The target was a competence protein from Helicobacter.

Target sequence: MRLKLQHAPYIANKISIDLGNSQYITLLAPIQNIAQSALECLQENIQKELAIDERVREILEERSDEIEDFGMDERELFRMCKRQVANEQNFYLAWEERCSDISHQILSSLDTHKLIAFEVSETLIKNIIFKAINEYSKIYDKAEEAVIDKLKKYKRKLIYGTEEYEIVFSKLYEEELRKRGLL

Starting minibinder sequence: MKISSKNNPIDVEEFLEAVLLVAKLIKIAQSGDLSEEEEEEIAEEILKFLTKFKSDPQVEEEVLELLESFLRQ

Structure prediction before any mutation:
Amino acid sequence: MRLKLQHAPYIANKISIDLGNSQYITLLAPIQNIAQSALECLQENIQKELAIDERVREILEERSDEIEDFGMDERELFRMCKRQVANEQNFYLAWEERCSDISHQILSSLDTHKLIAFEVSETLIKNIIFKAINEYSKIYDKAEEAVIDKLKKYKRKLIYGTEEYEIVFSKLYEEELRKRGLL
Amino acid sequence: MKISSKNNPIDVEEFLEAVLLVAKLIKIAQSGDLSEEEEEEIAEEILKFLTKFKSDPQVEEEVLELLESFLRQ
Repeated sequence: MRLKLQHAPYIANKISIDLGNSQYITLLAPIQNIAQSALECLQENIQKELAIDERVREILEERSDEIEDFGMDERELFRMCKRQVANEQNFYLAWEERCSDISHQILSSLDTHKLIAFEVSETLIKNIIFKAINEYSKIYDKAEEAVIDKLKKYKRKLIYGTEEYEIVFSKLYEEELRKRGLL
Repeated sequence: MKISSKNNPIDVEEFLEAVLLVAKLIKIAQSGDLSEEEEEEIAEEILKFLTKFKSDPQVEEEVLELLESFLRQ
């Protein structure tokens, strides 16, 4: 399960809709303000992970000669080093802990900015947010798989990492999301 | 808020250095040029380095898993 910056606006919109549809929650601001608050929390979390990834790449590059000489699995080293950096920064890598932390941050932001009111426990509200993040991250993974499968059957062979690949991928991905009612 | 971990102060650079040193010792042992006594000495050095991970069982488990995979090469 992964969170990507391109997914964040759609997840944030779904969070706002699910909160607005809840009988336990009163919206105190336009639904767009709730979505924006959720989006900012999601973006902050994803950007922290990207910064962690960059630090790990830098560290491994400094020792790249040794890693290559020993025939070490660089992918496995990346994963282990990422765990160490994440621990140093108190960043949750485990999916459920990460989603729970983001849900807490979103609820805290909504409450601090007076965007919602509720008389039920915070746990109940966090669960709505948690389900939205988790459920839609899974759906986005499925949509991505479908696009990758379409690209394998494309008229022209598109090479991963090229600009043409990214343009076509983004177009097909948007179409796939529309088919699934996520746009 | 900053919380100091007094039980496991291993940073990522120290972690990577320890892993690479253990990998080097394993390659020496796998060369097949060592006596049984020399192999036992290398095993003791590897165990000493693994104590750096002892205070974090999850880190210790991951290092052992990496080493086990490396040994199967």

All structures and changes in binding described here were computed predictions, not measurements.

## Step 1: positions 13, 16 and 27

With p.Glu13Met, p.Leu16Phe and p.Lys27Ser present, the binder's predicted hold loosened greatly, so the starting design remained the template, the best design so far. In the binder's first helix, Leu16 had nestled among target Ile59, Leu60, Arg63 and Cys81, Lys27 had leaned on target Phe70, and Glu13 had faced the like-charged target Glu62. The variant could not be placed reliably, but a rigid ring may have been too bulky for the leucine's site.

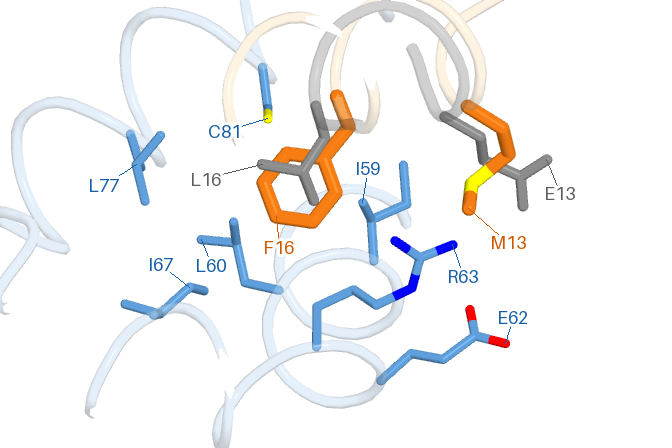
Mutations p.Leu16Phe and p.Glu13Met, with old side chains in gray, new ones in orange, and target residues including Ile59, Glu62 and Arg63 in blue. Dashes in these pictures mark polar contacts in a single prediction; the text goes by what most predictions agree on, which may be fewer bonds.

## Step 2: positions 12, 20 and 66

After p.Val12Thr, p.Leu20Met and p.Leu66Val, the binder was predicted to bind more loosely, and the template stayed. Binder Val12 had sat among target Ile59, Cys81, Gln84 and Val85, while the two leucines had covered surfaces including target Phe70 and Met80. No dependable complex emerged. A hydroxyl in the valine's largely nonpolar surroundings was one possible cost.

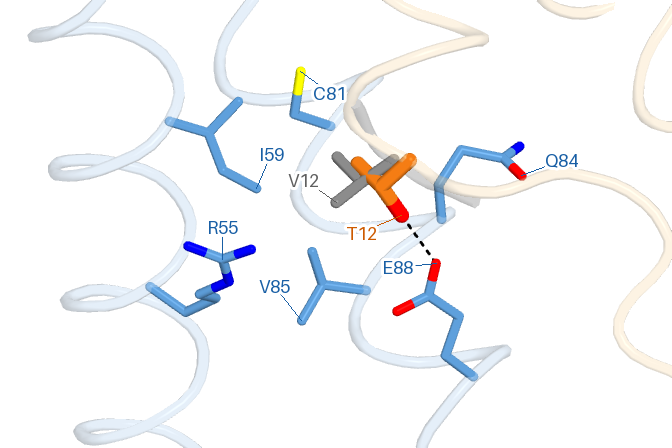
Mutation p.Val12Thr with target Ile59, Cys81, Gln84 and Val85.

## Step 3: position 63

The change was p.Val63Leu, and the predicted hold was neither appreciably tighter nor looser. In the binder's third helix, valine had only grazed target Met80, whereas the longer leucine rested against it. The added contact brought no evident benefit, and the template was kept.

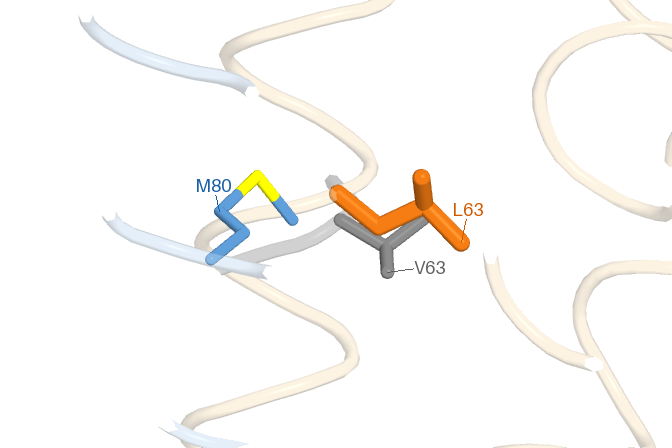
Mutation p.Val63Leu beside target Met80.

## Step 4: position 59

When p.Val59Glu was introduced, the computed verdict for binding was essentially no change. Valine had skimmed target Arg83 and Gln84; glutamate lay against the former and hydrogen-bonded to the latter, and nonpolar contacts appeared elsewhere. The cost of stripping water from a carboxylate may have offset these additions. The mutation was not retained.

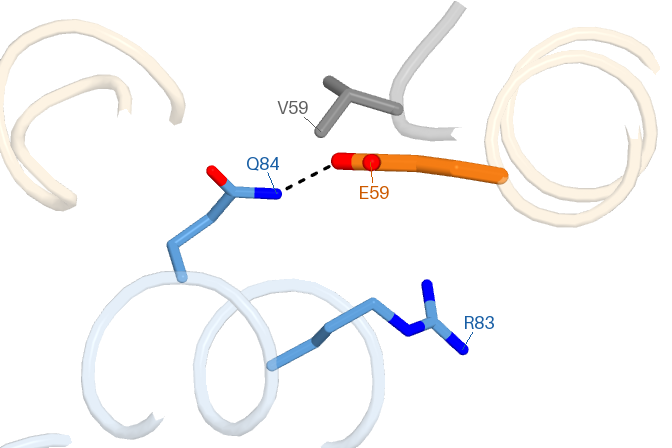
Mutation p.Val59Glu with target Arg83 and Gln84.

## Step 5: positions 16, 62 and 70

In the variant carrying p.Leu16Val, p.Glu62Leu and p.Phe70Asn, modelled binding was weaker than in the template, which was kept. Of the leucine's partners, the shorter binder Val16 retained only target Ile59. Binder position 62 exchanged salt bridges to target Arg79 and Arg83 for contact with Met80, and binder position 70 let go of target Met72. Any of these losses could have mattered.

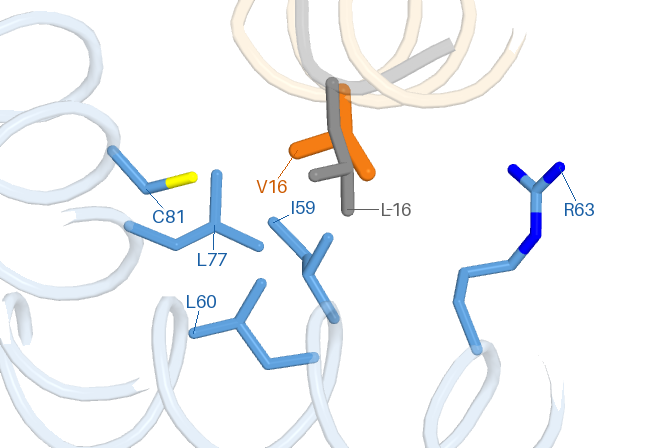
Mutation p.Leu16Val with target Ile59, Leu60, Arg63, Leu77 and Cys81.

## Step 6: positions 10, 15 and 16

The predicted outcome for p.Ile10Val, p.Phe15Ile and p.Leu16Arg, compared with the template, was a large loss, and all were discarded. Binder Ile10, in a loop, had been peripheral, but binder Phe15 had covered target Met80, Cys81 and Gln84. The variant's placement was uncertain. Removing that ring while putting a charge into the mostly hydrophobic site of binder Leu16 plausibly disrupted the fit.

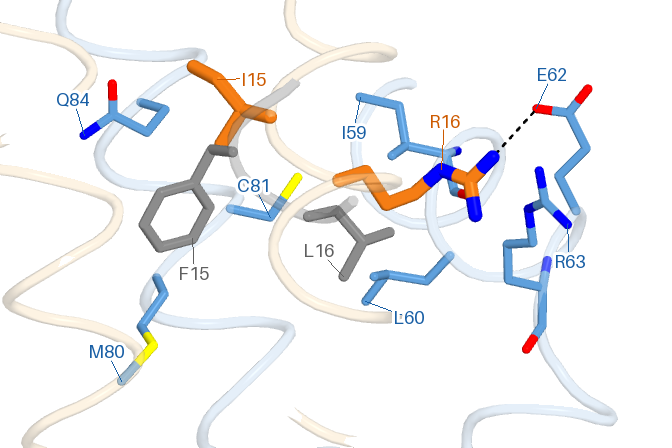
Mutations p.Leu16Arg and p.Phe15Ile with target Ile59, Arg63, Met80, Cys81 and Gln84.

## Step 7: positions 65, 69 and 70

With p.Glu65Ser, p.Ser69Arg and p.Phe70Leu present, the binder's predicted hold tightened, and this variant became the template. Binder Arg69 formed a salt bridge to target Glu76, where serine had lacked a lasting partner. Binder Leu70 touched target Met72 more lightly than phenylalanine had, and position 65 made no persistent contact before or after. The new charge pair was a plausible cause, although it was not tested alone.

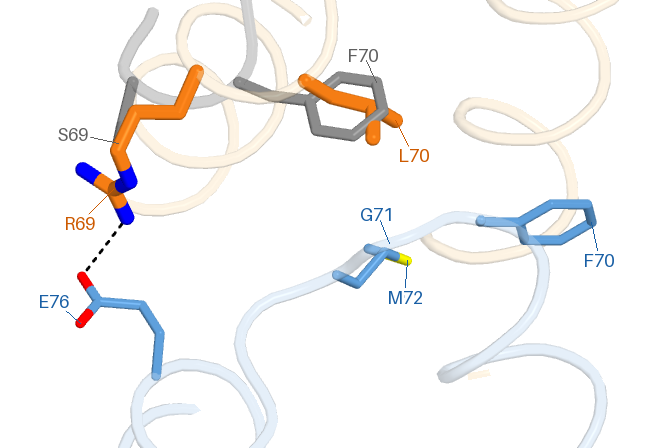
Mutations p.Phe70Leu and p.Ser69Arg with target Phe70, Gly71, Met72 and Glu76.

## Step 8: positions 22 and 66

After p.Val22Ile and p.Leu66Ile, the binder was expected to bind much as before, and the template stayed. Neither residue at binder position 22 engaged the target steadily. Binder Ile66, branched nearer the backbone than leucine, kept target Glu76 and Met80 but lost Met72 and Leu77, while binder Leu16 parted from target Cys81. Those contacts appeared dispensable.

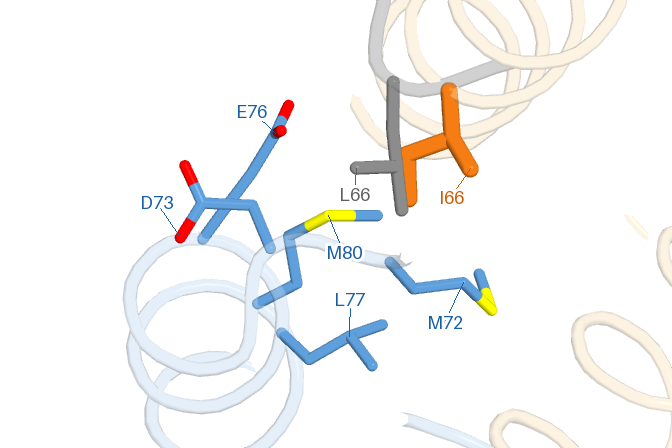
Mutation p.Leu66Ile with target Met72, Glu76, Leu77 and Met80.

## Step 9: positions 11, 23, 62 and 66

The changes were p.Asp11Pro, p.Ala23Gly, p.Glu62Asp and p.Leu66Ile, and the predicted effect was a tighter hold. All entered the template. Proline removed a negative charge near target Glu88, and neighbouring binder Ile10 gained a backbone hydrogen bond to target Gln84. Binder Asp62 kept the salt bridge to target Arg83 but not Arg79, while binder Gly23 and Ile66 made less contact than their predecessors. A stiffer, less repelled loop may have helped, although binder Glu13 now approached target Glu88 and no mutation's share was isolated.

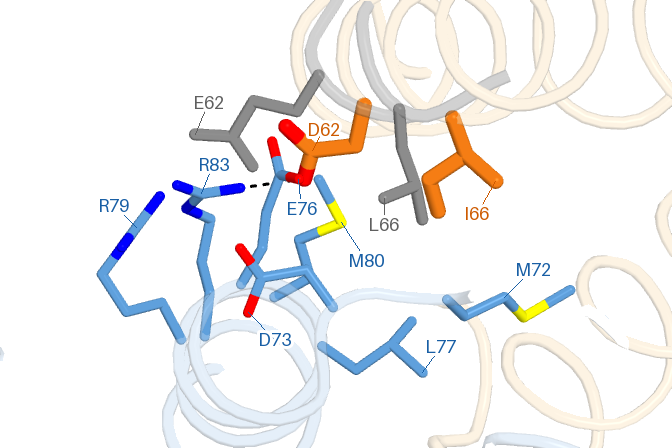
Mutations p.Leu66Ile and p.Glu62Asp with target Met72, Glu76, Arg79, Met80 and Arg83.

## Step 10: positions 17, 20, 59 and 62

When p.Glu17Arg, p.Leu20Val, p.Val59Ile and p.Asp62Gln were introduced, the computed verdict was severe impairment, and none was kept. Binder Glu17 and Asp62 had paired with target Arg63 and Arg83, respectively. Binder Leu20 had spanned target Arg63, Glu66, Phe70 and Met72, whereas binder Val59 had been marginal. No trustworthy arrangement was found, but reversing one charge, neutralizing another and shortening the leucine could each have contributed.

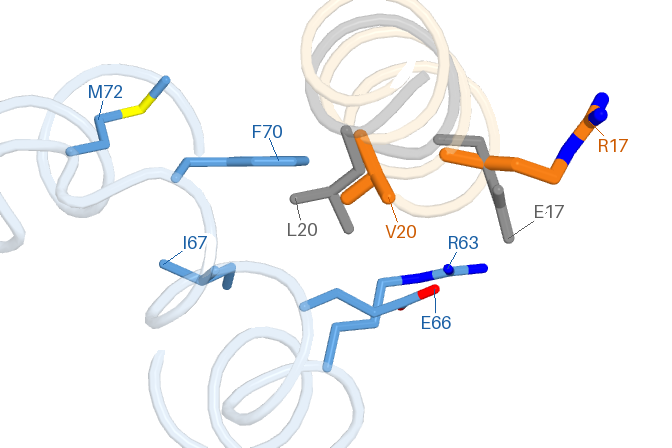
Mutations p.Leu20Val and p.Glu17Arg with target Arg63, Glu66, Phe70 and Met72.

## Step 11: position 24

In the p.Lys24Arg variant, modelled binding was about as strong as in the template, which stayed. Like lysine, arginine lay against target Phe70, and it added a salt bridge to target Glu66. It also approached the positive target Arg63, and binder Ser65 lost a hydrogen bond it had by then formed with target Glu76. These effects may have cancelled.

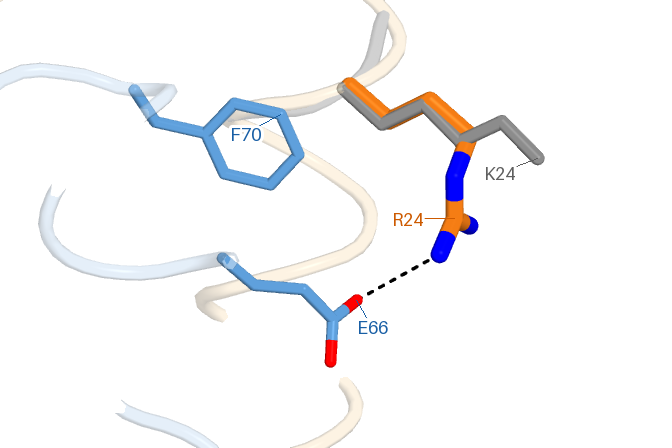
Mutation p.Lys24Arg with target Glu66 and Phe70.

## Step 12: position 63

The predicted outcome for p.Val63Leu, compared with the current template, was a gain, and it was carried forward. Neither valine nor leucine had a steady target partner here, so direct contact did not explain the result. Binder Val19 newly reached target Leu77, suggesting an indirect adjustment of the helices. The same mutation had been neutral in step 3, so its value appeared to depend on the surrounding sequence.

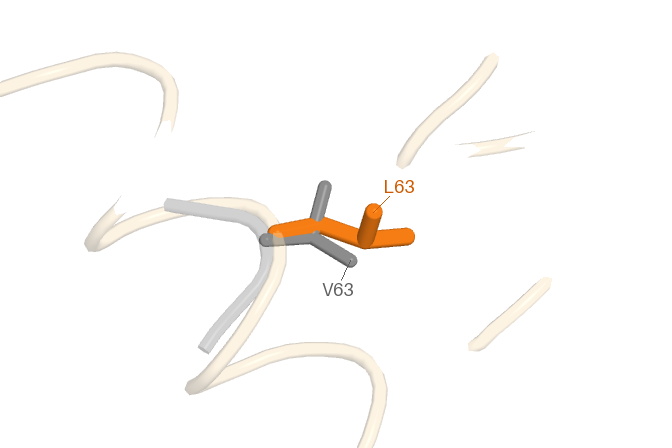
Mutation p.Val63Leu, with no target residue near enough to be drawn.

## Step 13: positions 13, 17, 20 and 24

With p.Glu13Asp, p.Glu17Tyr, p.Leu20Ala and p.Lys24Tyr present, the predicted hold loosened sharply, and the template was kept. Binder position 13 switched its salt bridge from target Arg55 to Arg63, which binder Tyr17 could no longer pair with. Binder Tyr24 still met target Phe70, but Ala20 preserved almost none of the leucine's broad contact. Binder Val12, Phe15 and Leu16 also lost partners, suggesting that the first helix sat less snugly.

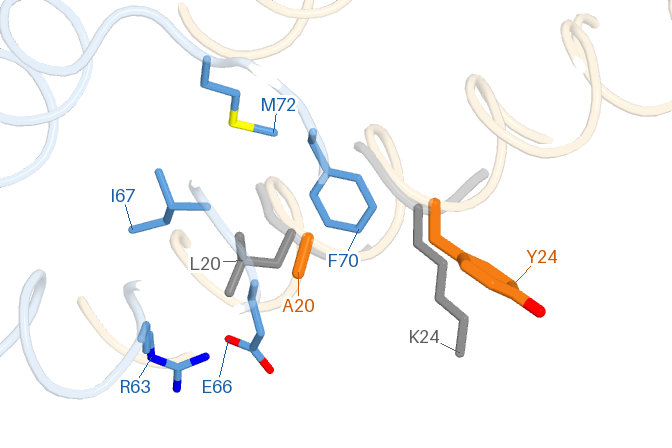
Mutations p.Leu20Ala and p.Lys24Tyr with target Arg63, Glu66, Phe70 and Met72.

## Step 14: positions 19 and 24

After p.Val19Ala and p.Lys24Arg, the binder was predicted to bind more tightly, and both joined the template. Alanine only brushed target Met72 and Leu77, which valine had pressed against, and binder Leu20 also lost target Met72. Binder Arg24 stayed on target Phe70, while binder Lys27 gained close contact and a salt bridge with target Asp69. Since p.Lys24Arg alone had been neutral on an earlier template, the smaller residue 19 may have let the helix settle differently, perhaps in concert with the arginine.

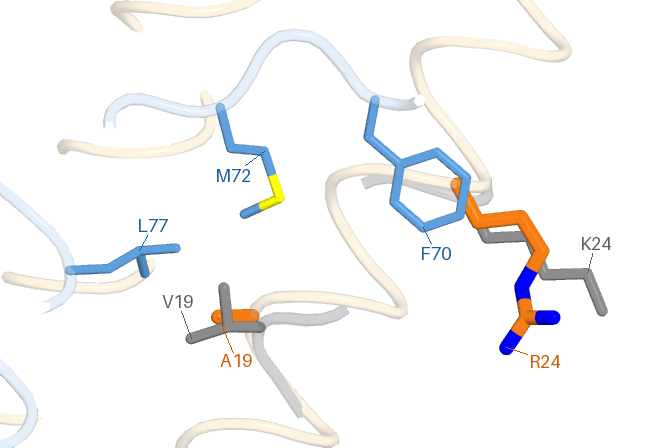
Mutations p.Val19Ala and p.Lys24Arg with target Phe70, Met72 and Leu77.

## Step 15: positions 15, 24, 27 and 70

The changes were p.Phe15Ala, p.Arg24Asn, p.Lys27Ala and p.Leu70Tyr, and the predicted effect was a much looser hold. Binder Ala15 kept target Met80 but lost Cys81 and Gln84. Binder Asn24 still met target Phe70, but binder Ala27 gave up the links to target Asp69, and binder Tyr70 left target Met72. New contacts from binder Leu16 and Ala19 apparently could not compensate, and the template stayed.

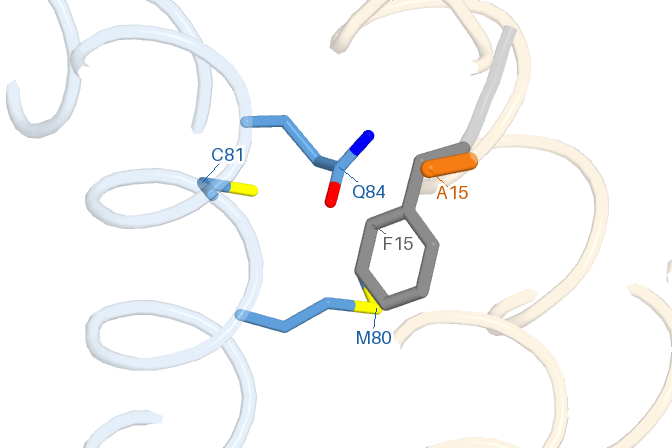
Mutation p.Phe15Ala with target Met80, Cys81 and Gln84.

## Step 16: positions 19 and 70

When p.Ala19Asn and p.Leu70Gly were introduced, the computed verdict was severe impairment, and neither was kept. Binder Asn19 set a polar amide against the nonpolar target Leu77, and binder Gly70 had no side chain to offer target Met72. Binder Arg69 lost its salt bridge to target Asp73, and binder Gln73 its hydrogen bond to the backbone of target Gly71. Burial of the amide, fraying of the helix end by glycine, or both could have been responsible.

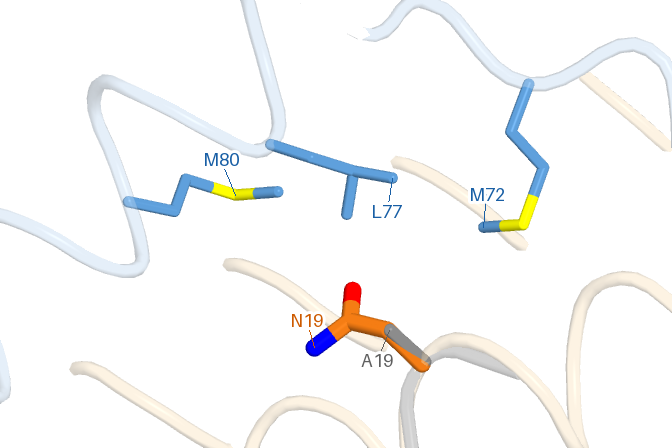
Mutation p.Ala19Asn with target Met72, Leu77 and Met80.

## The resulting design

The step 14 variant was the best overall and was predicted to bind far better than the starting design. It carried p.Asp11Pro, p.Val19Ala, p.Ala23Gly, p.Lys24Arg, p.Glu62Asp, p.Val63Leu, p.Glu65Ser, p.Leu66Ile, p.Ser69Arg and p.Phe70Leu.

Final sequence: MKISSKNNPIPVEEFLEAALLVGRLIKIAQSGDLSEEEEEEIAEEILKFLTKFKSDPQVEEDLLSILERLLRQ

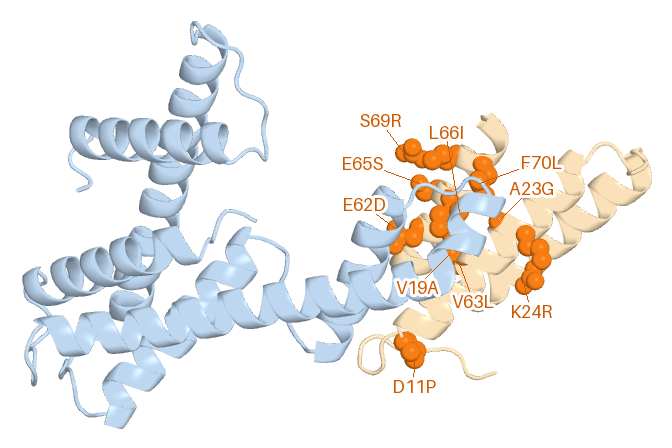
The final complex, with the target in pale blue, the binder in pale orange, and side chains that differ from the start as orange spheres.

The predictions favored a hydrophobic face on the binder's first helix: Val12 and Leu16 against the patch around target Ile59, aromatic Phe15 over target Met80, Cys81 and Gln84, and Leu20 reaching target Phe70. Small residues suited binder positions 19 and 23. On the third helix, aliphatic Ile66 and Leu70 covered target Met80 and Met72, with binder Leu63 apparently helping indirectly.

Around this core, the favored design placed complementary charges. Binder Glu13, Glu17 and Asp62 met target Arg55, Arg63 and Arg83, respectively, while binder Lys27 met target Asp69 and binder Arg69 met target Asp73 and Glu76.

The predictions disfavored variants that replaced binder Leu16 or Leu20, shrank Phe15, removed the acid at position 62, put polar residues at 12 or 19, or placed a polar residue or glycine at 70. Because these mutations came in combinations, their individual costs remained uncertain. Overall, the predictions favored an intact nonpolar core bordered by matched charges over simply adding contacts.